Mutations at the interface between an antibody Fv and ClpS

The starting design is an antibody Fv modelled against ClpS, the ATP-dependent Clp protease adapter protein of Mastigocoleus. All structures here are computed, and every change in binding is a prediction rather than a measurement.

Target sequence: MSVETIEKRSTSRKIAPRYRVLLHNDPFNSMEYVVQVLLTTVPSLTQPQAVSIMMEAHTSGVALVITCALEHAEFYSETLKENGLTSTIEPED

Starting Fv: VH: EVQLVESGGGLVQPGGSLRLSCAASGFTFSDYNMSWVRQAPGKGPEWVANIRSLSGSTHYVDSVKGRFTISRDNAKNSLYLQMNSLRAEDTAVYYCARAKSNGGGLAYWGQGTLVTVSS VL: DIQMTQSPSSLSASVGDRVTVTCRASEFILMTLNWYQQKPGKAPKVLIYAASRLESGVPSRFSGSGSGTDFTLTISSLQPEDFATYYCQQGRSYPRTFGQGTKLEIK

The two are predicted to dock like this:
């Protein structure tokens, strides 16, 4: 690697903090509803992924939905909560 | 008890500017998304803008984009709305409101402050 | 923008009547529908959130139902203090939008 390349990486590169969006176990809503909310909230999720996330939250108490930048993480968690689910965000690091 | 108190309304000519303030108390202000909602005489409420608690990201109704700026100062428990290039159709009572998580509604509203835009 | 259409625009009723108000969203909003009561000179007050959940301190004669696009507010036995304007509001997307209102008057 050249000195210029190293400097460019070290001086121009900012690592934006990433946040985990978490879904917590939901004893009140149906599994079908939880999957529907996940699919309509996070556009990158497929149906198998949404089912897997719902099942992990059910069995383990918490599941990772997605890791993304703060603005998106806050929006996703906000939208999950608006639809009656329990969600938190936390820094990846 | 949750309290939201708006101020800064008044009479202004078209093209003018006003800055509305909302003083919050009775809750941890920095934990909540906040909104401005307006209501023209004889009309229903119209949501105007919000600002998120963590990122500070904002949304606006199209009719005010580029003219209004929502902001907050968490150290002062205060929400603001800077209104520029005011028009007659901006005439309304302006409410400060605290967002409610479940359902995406507005659980607490202030008393409102009247903005009148007239020659 | 999601448009919210209320029906009826006004309604006359007597104390003790069962009253229903409907709200239709132009797009699917799941359960993200809220109902507000507003009396003259006052800010709106939330009654029902998330389509069917009763806000704390609101009398149990108020109830909400529906999902998707069609929602109903019901007052099971109208009281004198219930004469007001009622608004629905969607919480699905930005901008948040309100219905045009239903004015409930004494017959």
């Amino acid at each position: 690697m050249s000195v210029e390349t190293i400097e460019k990486r070290s001086t121009s590169r900012k690592i934006a903090p990433r946040y985990r969006v978490l879904l917590h176990n939901d004893p009140f809503n149906s599994m079908e509803y939880v999957v529907q909310v996940l699919l309509t909230t996070v556009p990158s999720l497929t149906q198998p992924q949404a089912v897997s996330i719902m099942m992990e939250a059910h069995t383990s108490g918490v599941a990772l939905v997605i890791t993304c930048a703060l603005e998106h993480a806050e929006f996703y968690s906000e939208t999950l909560k608006e639809n009656g689910l329990t969600s938190t965000i936390e820094p990846e690091d | 008890e949750v309290q939201l108190v708006e101020s800064g309304g008044g009479l202004v000519q078209p093209g003018g500017s006003l800055r509305l303030s909302c003083a919050a108390s009775g809750f941890t202000f920095s934990d909540y998304n906040m909104s401005w909602v307006r209501q023209a005489p004889g009309k229903g409420p119209e949501w105007v803008a919000n600002i998120r608690s963590l990122s500070g990201s904002t949304h606006y109704v199209d009719s005010v984009k580029g003219r209004f700026t929502i902001s907050r100062d968490n150290a002062k428990n205060s929400l603001y709305l800077q209104m520029n290039s005011l028009r007659a159709e901006d005439t309304a009572v302006y409410y400060c409101a605290r967002a409610k998580s479940n359902g995406g509604g507005l659980a607490y509203w202030g008393q409102g402050t009247l903005v009148t835009v007239s020659s | 923008d999601i448009q919210m259409t209320q029906s009826p625009s006004s309604l006359s009723a007597s104390v003790g009547d069962r009253v229903t108000v409907t709200c239709r969203a132009s797009e699917f909003i799941l359960m993200t529908l809220n109902w507000y009561q507003q009396k003259p000179g006052k800010a709106p007050k939330v009654l029902i959130y998330a389509a069917s959940r009763l806000e704390s301190g609101v009398p149990s004669r108020f109830s909400g139902s529906g999902s998707g696009t069609d929602f109903t507010l019901t007052i099971s036995s109208l009281q004198p203090e219930d004469f007001a304007t009622y608004y629905c509001q969607q919480g699905r997307s930005y901008p948040r939008t309100f219905g045009q209102g239903t004015k409930l008057e004494i017959k």

Heavy- and light-chain residues carry the prefixes H: and L:, while target residues have none. Numbering is sequential along each chain.

The Fv lies along an acidic helix running from L70 to N83. In CDR-H2, H:L54, H:S55 and H:S57 cover the end bearing L70, E71 and E74, and H:R52 rests against E74 and F75 while forming a salt bridge with E78. H:N33 and L:Y94 also hydrogen-bond to E78. Further along, L:R96 pairs with E82, L:T32 meets N83, and CDR-H3 bonds to the backbone of E82 and G84. L:L30, L:M31 and L:R92 reach a second helix at Q36, Y33 and T40, respectively. Each design is compared with the reference, the best design so far, which is initially the starting Fv.

1. The pair H:N102Y and H:G103Y is predicted to impair binding severely. In the reference, these CDR-H3 residues hydrogen-bond to the backbone of G84 and E82, whereas the mutant cannot be placed reliably on the target. Bulky rings may not fit a loop that approaches so closely, although the effects of the mutations cannot be separated.

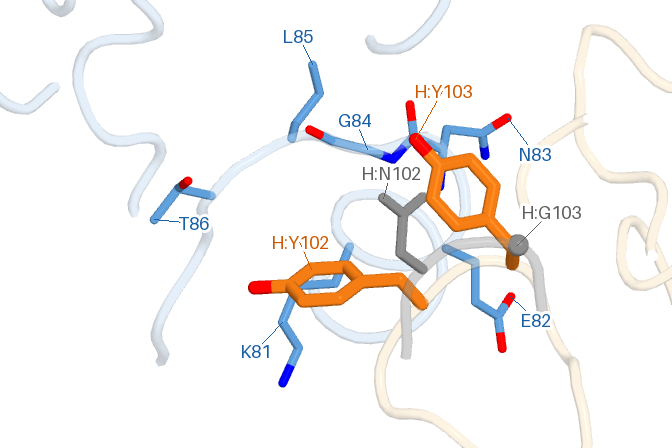
H:N102Y and H:G103Y are overlaid on the reference pose near E82, N83 and G84, with old side chains gray, new ones orange and target residues blue. Throughout, dashed lines are the polar contacts of just the one model drawn; the description keeps to bonds found in a majority of the models.

2. With L:R92T and L:Y94V, the design comes out far behind in the prediction. L:R92 hydrogen-bonds to T40, and L:Y94 lies against F75 while bonding to E78. No dependable binding geometry emerges for the mutant, plausibly because the short, branched replacements cannot span the same distances from CDR-L3.

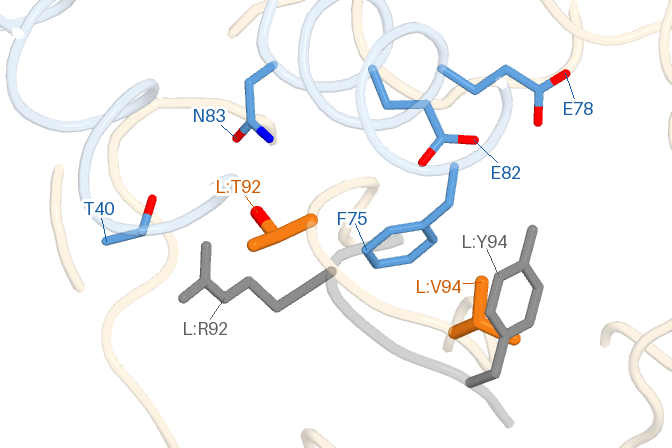
L:R92T and L:Y94V are shown with T40, F75 and E78.

3. Combining H:R52V with H:N102S lowers predicted affinity sharply. Valine cannot reproduce the salt bridge from H:R52 to E78 and offers less surface to E74 and F75, while serine shortens the side chain at a position that bonds to G84. The modelled complex is uncertain, and either mutation could be responsible.

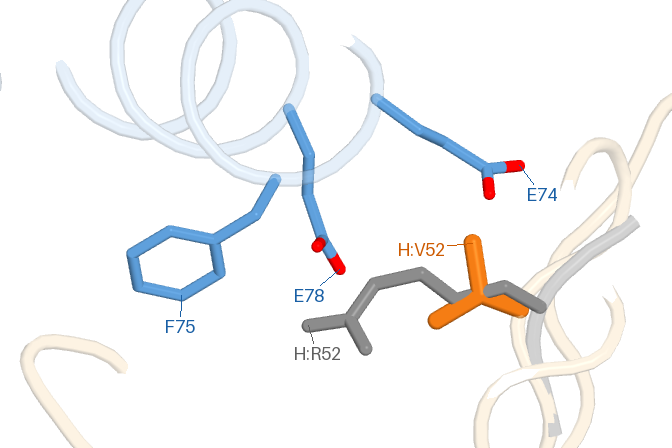
H:R52V is superimposed on the reference pose beside E74, F75 and E78.

4. The design carrying H:N33R and H:S55N underperforms badly in silico. The original residues hydrogen-bond to E78 and E74, respectively, and H:S55 also touches L70. Arginine might seem suited to an acidic helix, but the mutant finds no convincing placement, so one or both larger side chains may crowd the interface.

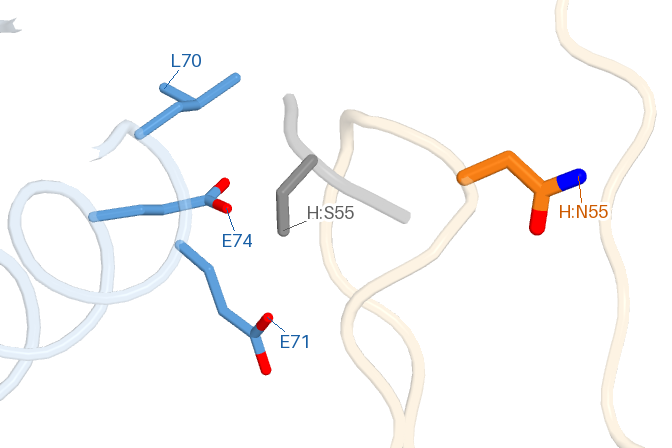
H:S55N is laid onto the reference pose near L70, E71 and E74.

5. H:R52G alone is expected to give a much weaker binder. Glycine removes both the charge that pairs with E78 and the aliphatic stem that covers E74 and F75, and the model no longer settles on a position for the Fv. This suggests that H:52 needs a substantial side chain reaching the helix.

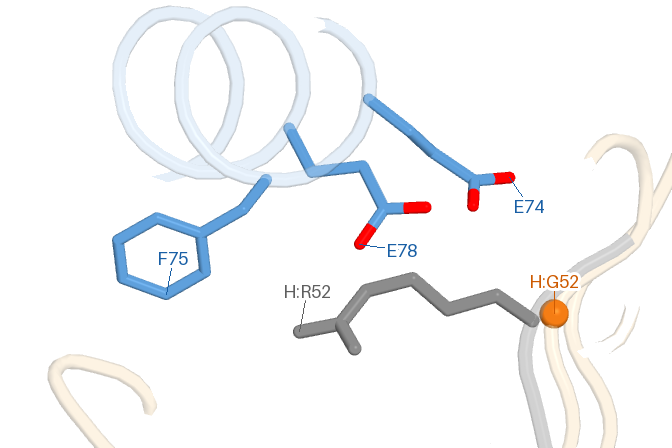
H:R52G appears alongside E74, F75 and E78.

6. When H:S55N is paired with L:R96N, predicted affinity decreases steeply. The mutations alter both ends of the grip on the helix, the serine bonded to E74 and the arginine paired with E82, and leave the binding mode unresolved. H:S55N also occurs in design 4, but a second mutation accompanies it each time, so its own cost is unknown.

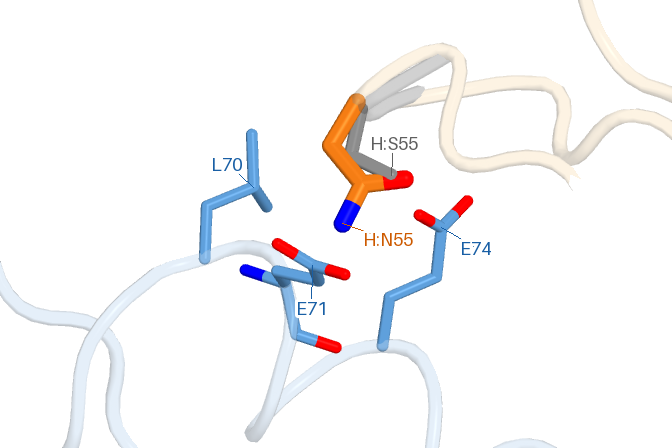
H:S55N is placed on the reference pose with L70, E71 and E74 drawn.

7. L:T32H together with L:Y94R falls far behind the reference in the prediction. Histidine replaces a compact residue lying against N83, and arginine replaces the ring that contacts F75 and E78. No trustworthy complex results. As in design 2, loss of the tyrosine is a possible cause, though confounded by the other mutation.

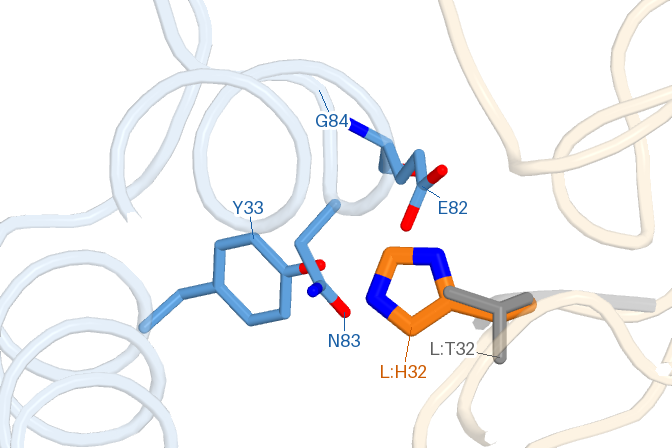
L:T32H is overlaid on the reference pose among Y33, E82, N83 and G84.

8. H:N50K is predicted to improve binding. The CDR-H2 asparagine has no lasting contact with the target, whereas the longer, positively charged lysine forms a salt bridge with E78, and H:R52 now also leans against that glutamate. The new charge pair apparently outweighs the loss of contacts from L:M31 to Y33 and from L:Y94 to F75 and E78. This design becomes the reference.

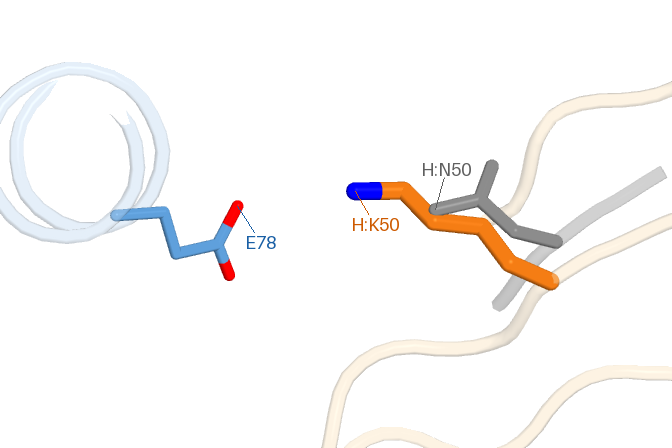
H:N50K is shown with E78.

9. Adding H:R52Y and H:G104K yields a design that outperforms the reference in silico. The arginine's salt bridges, here to E71 and E78, give way to a ring that lies across E74, F75 and E78 and hydrogen-bonds to E78. H:G104 only grazes E82, and its lysine replacement has no persistent partner. The Fv shifts, bringing H:L54 against E74, H:S55 against E71 and H:N102 into a backbone hydrogen bond with K81. The tyrosine's fit is a plausible explanation, but neither mutation is isolated. Both are carried forward.

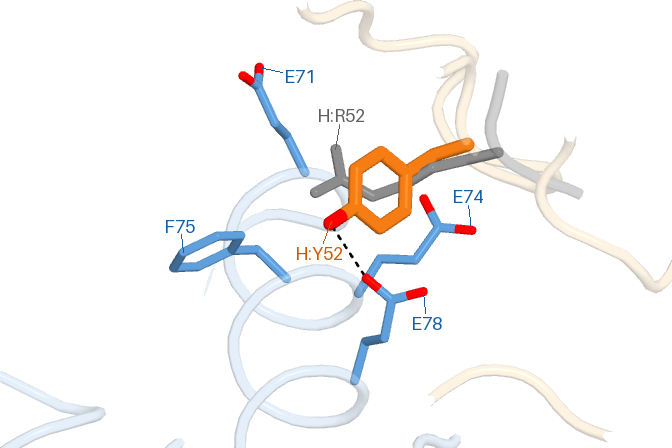
H:R52Y is shown with E71, E74, F75 and E78.

10. With the reversion H:K50N, predicted affinity increases greatly. The salt bridge to E78 disappears, and the asparagine makes no stable contact in its place. Elsewhere, H:L54 trades its packing against E74 for I89, H:S101 forms a backbone hydrogen bond with K81, and H:K104 settles against K81, while H:N33 loses its bond to E78 and L:R53 its packing against G84. The lysine favored in design 8 perhaps hinders the best fit once H:Y52 and H:K104 are present. This design is the new reference.

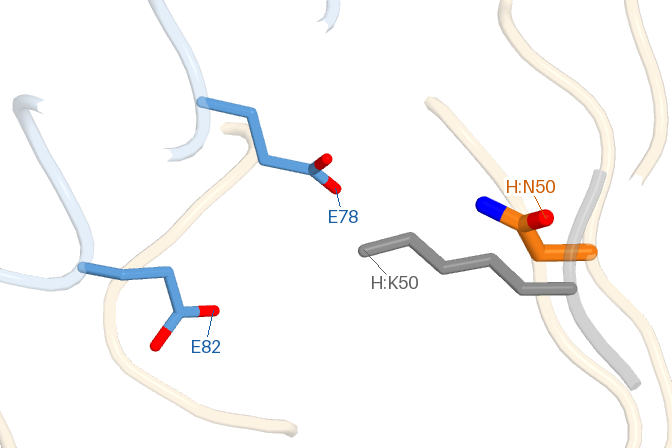
H:K50N is drawn near E78 and E82.

11. H:N33H is expected to make the Fv a far weaker binder. The CDR-H1 asparagine now only brushes E74 and E78, whereas histidine presses against both and hydrogen-bonds to E78. These added contacts do not explain the outcome, although burying a larger polar ring beside the carboxylates may carry a cost.

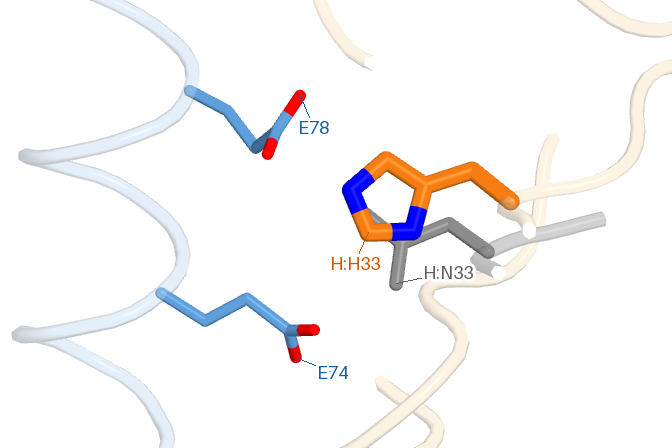
H:N33H is shown beside E74 and E78.

12. Predicted binding suffers heavily from H:Y52F. Phenylalanine still covers E74, F75 and E78 but lacks the hydroxyl that bonds to E78. H:S101 and H:K104 also let go of K81, and L:L30 moves from Y33 to N83. New contacts from H:L54 to E74 and H:G103 to E82 do not compensate. Since only the hydroxyl is removed, it probably both satisfies the glutamate and helps position the Fv.

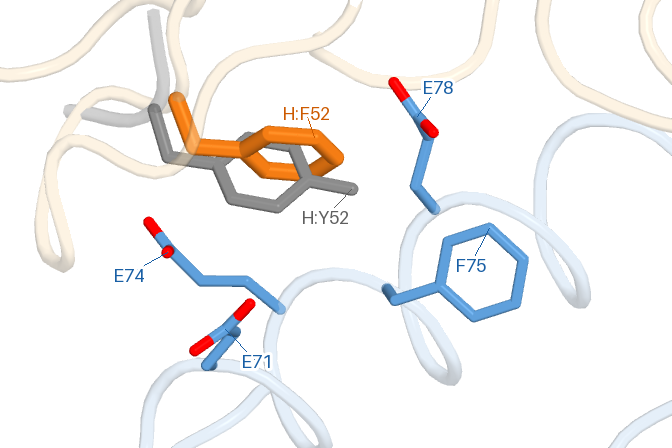
H:Y52F is shown with E71, E74, F75 and E78.

13. L:Y94S underperforms by a wide margin in silico. In this reference the tyrosine again lies against F75 and hydrogen-bonds to E78; serine keeps neither contact, and L:L30 also parts from Y33. A hydroxyl seemingly helps only when a ring carries it far enough, an inference consistent with designs 2 and 7.

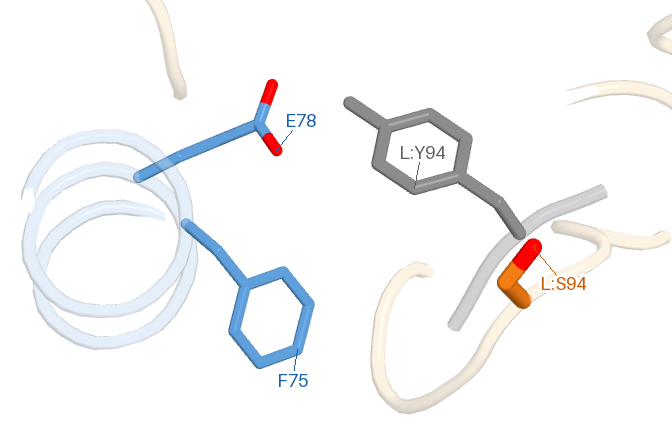
L:Y94S appears with F75 and E78.

14. The mutation L:N34R causes a large decrease in predicted affinity. The CDR-L1 asparagine hydrogen-bonds to E82, whereas arginine scarcely reaches that residue despite its complementary charge. H:L54 gains contact with E74, but H:S101 and H:K104 lose K81, and L:L30 loses Y33. The long side chain probably cannot be accommodated without disturbing the wider interface.

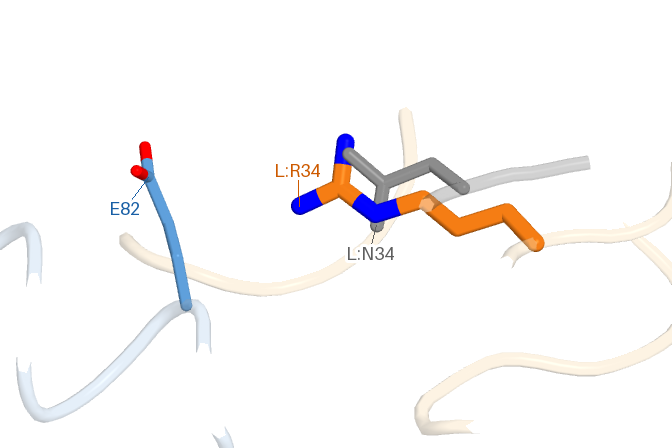
L:N34R is drawn with E82.

15. H:N102S, now on its own, comes out behind in the prediction. Serine preserves the backbone hydrogen bond with K81 and adds a side-chain bond to it, but H:K104 no longer rests against K81. The extra bond may come at the expense of the overall fit of CDR-H3.

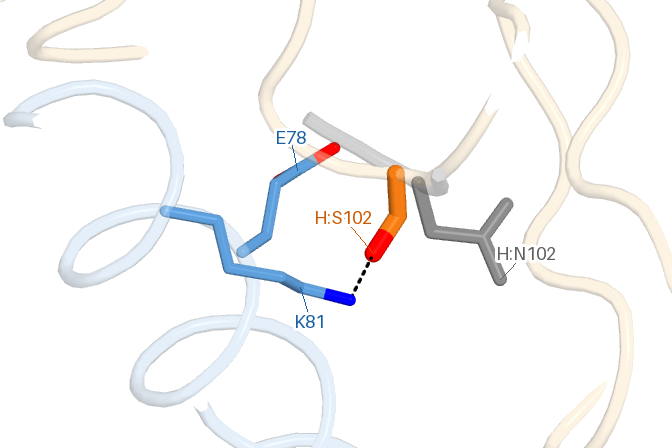
H:N102S is shown near E78 and K81.

16. By itself, L:R96N is predicted to impair binding greatly. In the reference, the arginine forms salt bridges with both E78 and E82, which a short, neutral amide cannot do, and the mutant has no well-defined position on the target. This points to L:R96 as an electrostatic anchor and fits the result of design 6.

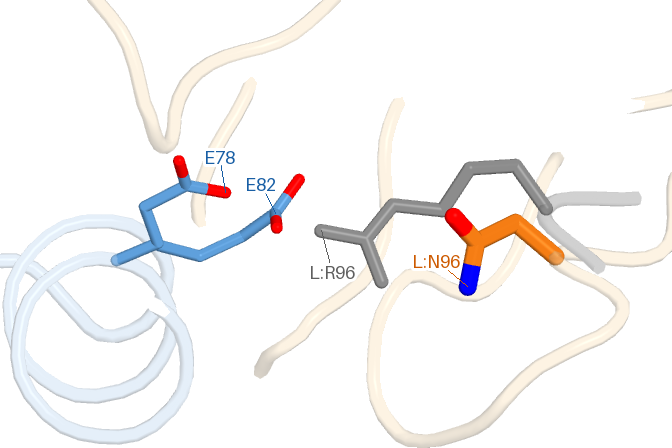
L:R96N is shown with E78 and E82.

17. A much weaker binder is expected from H:N102P. The asparagine bonds to K81 through its backbone, and the proline mutant yields no credible arrangement with the target. Proline lacks an amide hydrogen and restricts backbone angles, so it may deny CDR-H3 the shape needed for that approach.

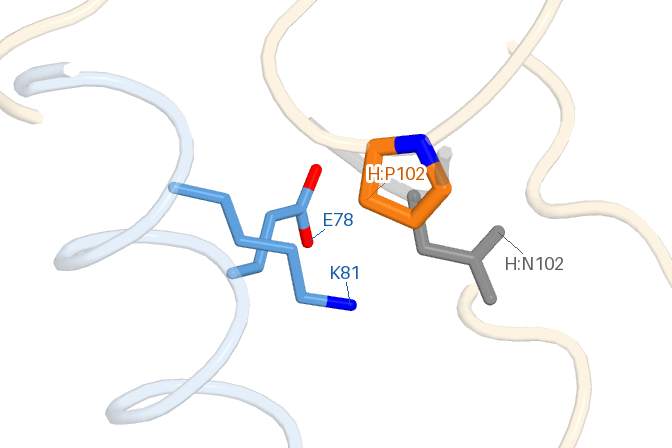
H:N102P is drawn near E78 and K81.

18. H:S53K ends up far behind the reference in the prediction. The CDR-H2 serine makes only glancing contact with E74, whereas lysine forms salt bridges with E74 and E78 but also approaches the like-charged K81. H:N33 regains its bond to E78 and H:L54 its packing against E74, yet H:Y52 loses its bond to E78, and H:S101 and H:N102 lose theirs to K81. Repulsion and displacement of these partners likely outweigh the new charge pairs.

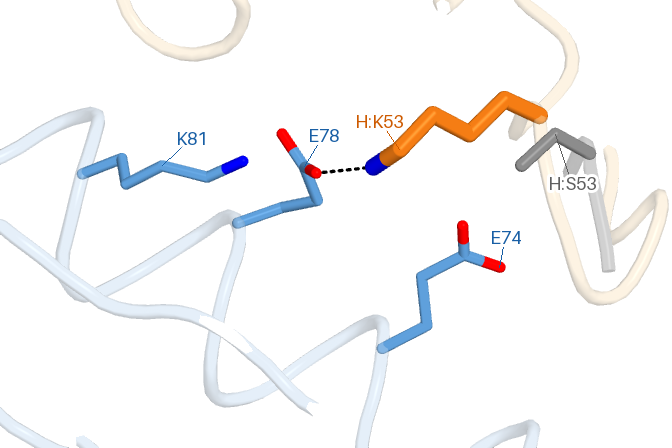
H:S53K is shown with E74, E78 and K81.

Design 10 is the best overall. It differs from the start only by H:R52Y and H:G104K, has a confidently modelled interface, and is predicted to bind far more strongly.

Final Fv: VH: EVQLVESGGGLVQPGGSLRLSCAASGFTFSDYNMSWVRQAPGKGPEWVANIYSLSGSTHYVDSVKGRFTISRDNAKNSLYLQMNSLRAEDTAVYYCARAKSNGKGLAYWGQGTLVTVSS VL: DIQMTQSPSSLSASVGDRVTVTCRASEFILMTLNWYQQKPGKAPKVLIYAASRLESGVPSRFSGSGSGTDFTLTISSLQPEDFATYYCQQGRSYPRTFGQGTKLEIK

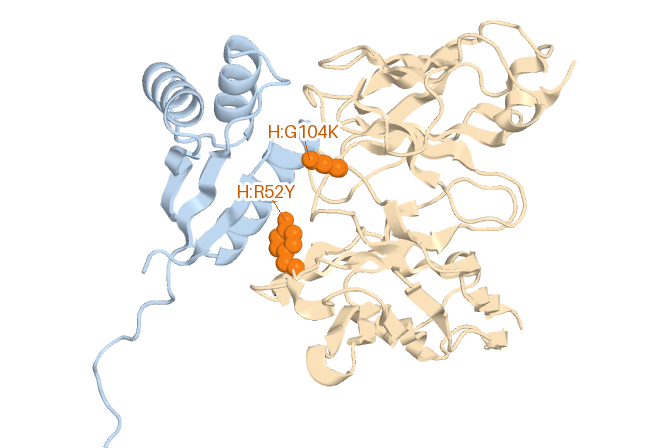
The final complex is shown with the target pale blue, the Fv pale orange and the side chains that differ from the start as orange spheres.

The predictions favor a binder that meets the acidic helix with both aromatic surface and well-placed polar groups. Tyrosines at H:52 and L:94 cover F75 and hydrogen-bond to E78, arginine at L:96 spans E78 and E82, and a compact amide at L:34 bonds to E82. In CDR-H3, asparagine is preferred at H:102, with the backbone of H:101 and H:102 engaging K81 and H:K104 lying alongside it. Around this core, H:L54 and H:S55 cover L70, E74 and I89, while the light chain meets Y33, Q36, T40 and N83, although the individual worth of these outer contacts is untested.

The predictions argue against removing the hydroxyl at H:52, shortening H:52, L:94 or L:96, placing proline at H:102, or enlarging H:33, H:53 or L:34. Positive charge is not favored simply because the helix is acidic: lysine at H:50 helps in one background and hinders in another, and lysine at H:53 comes too near K81. New contacts are best judged by whether they preserve the existing arrangement around E78, K81 and E82.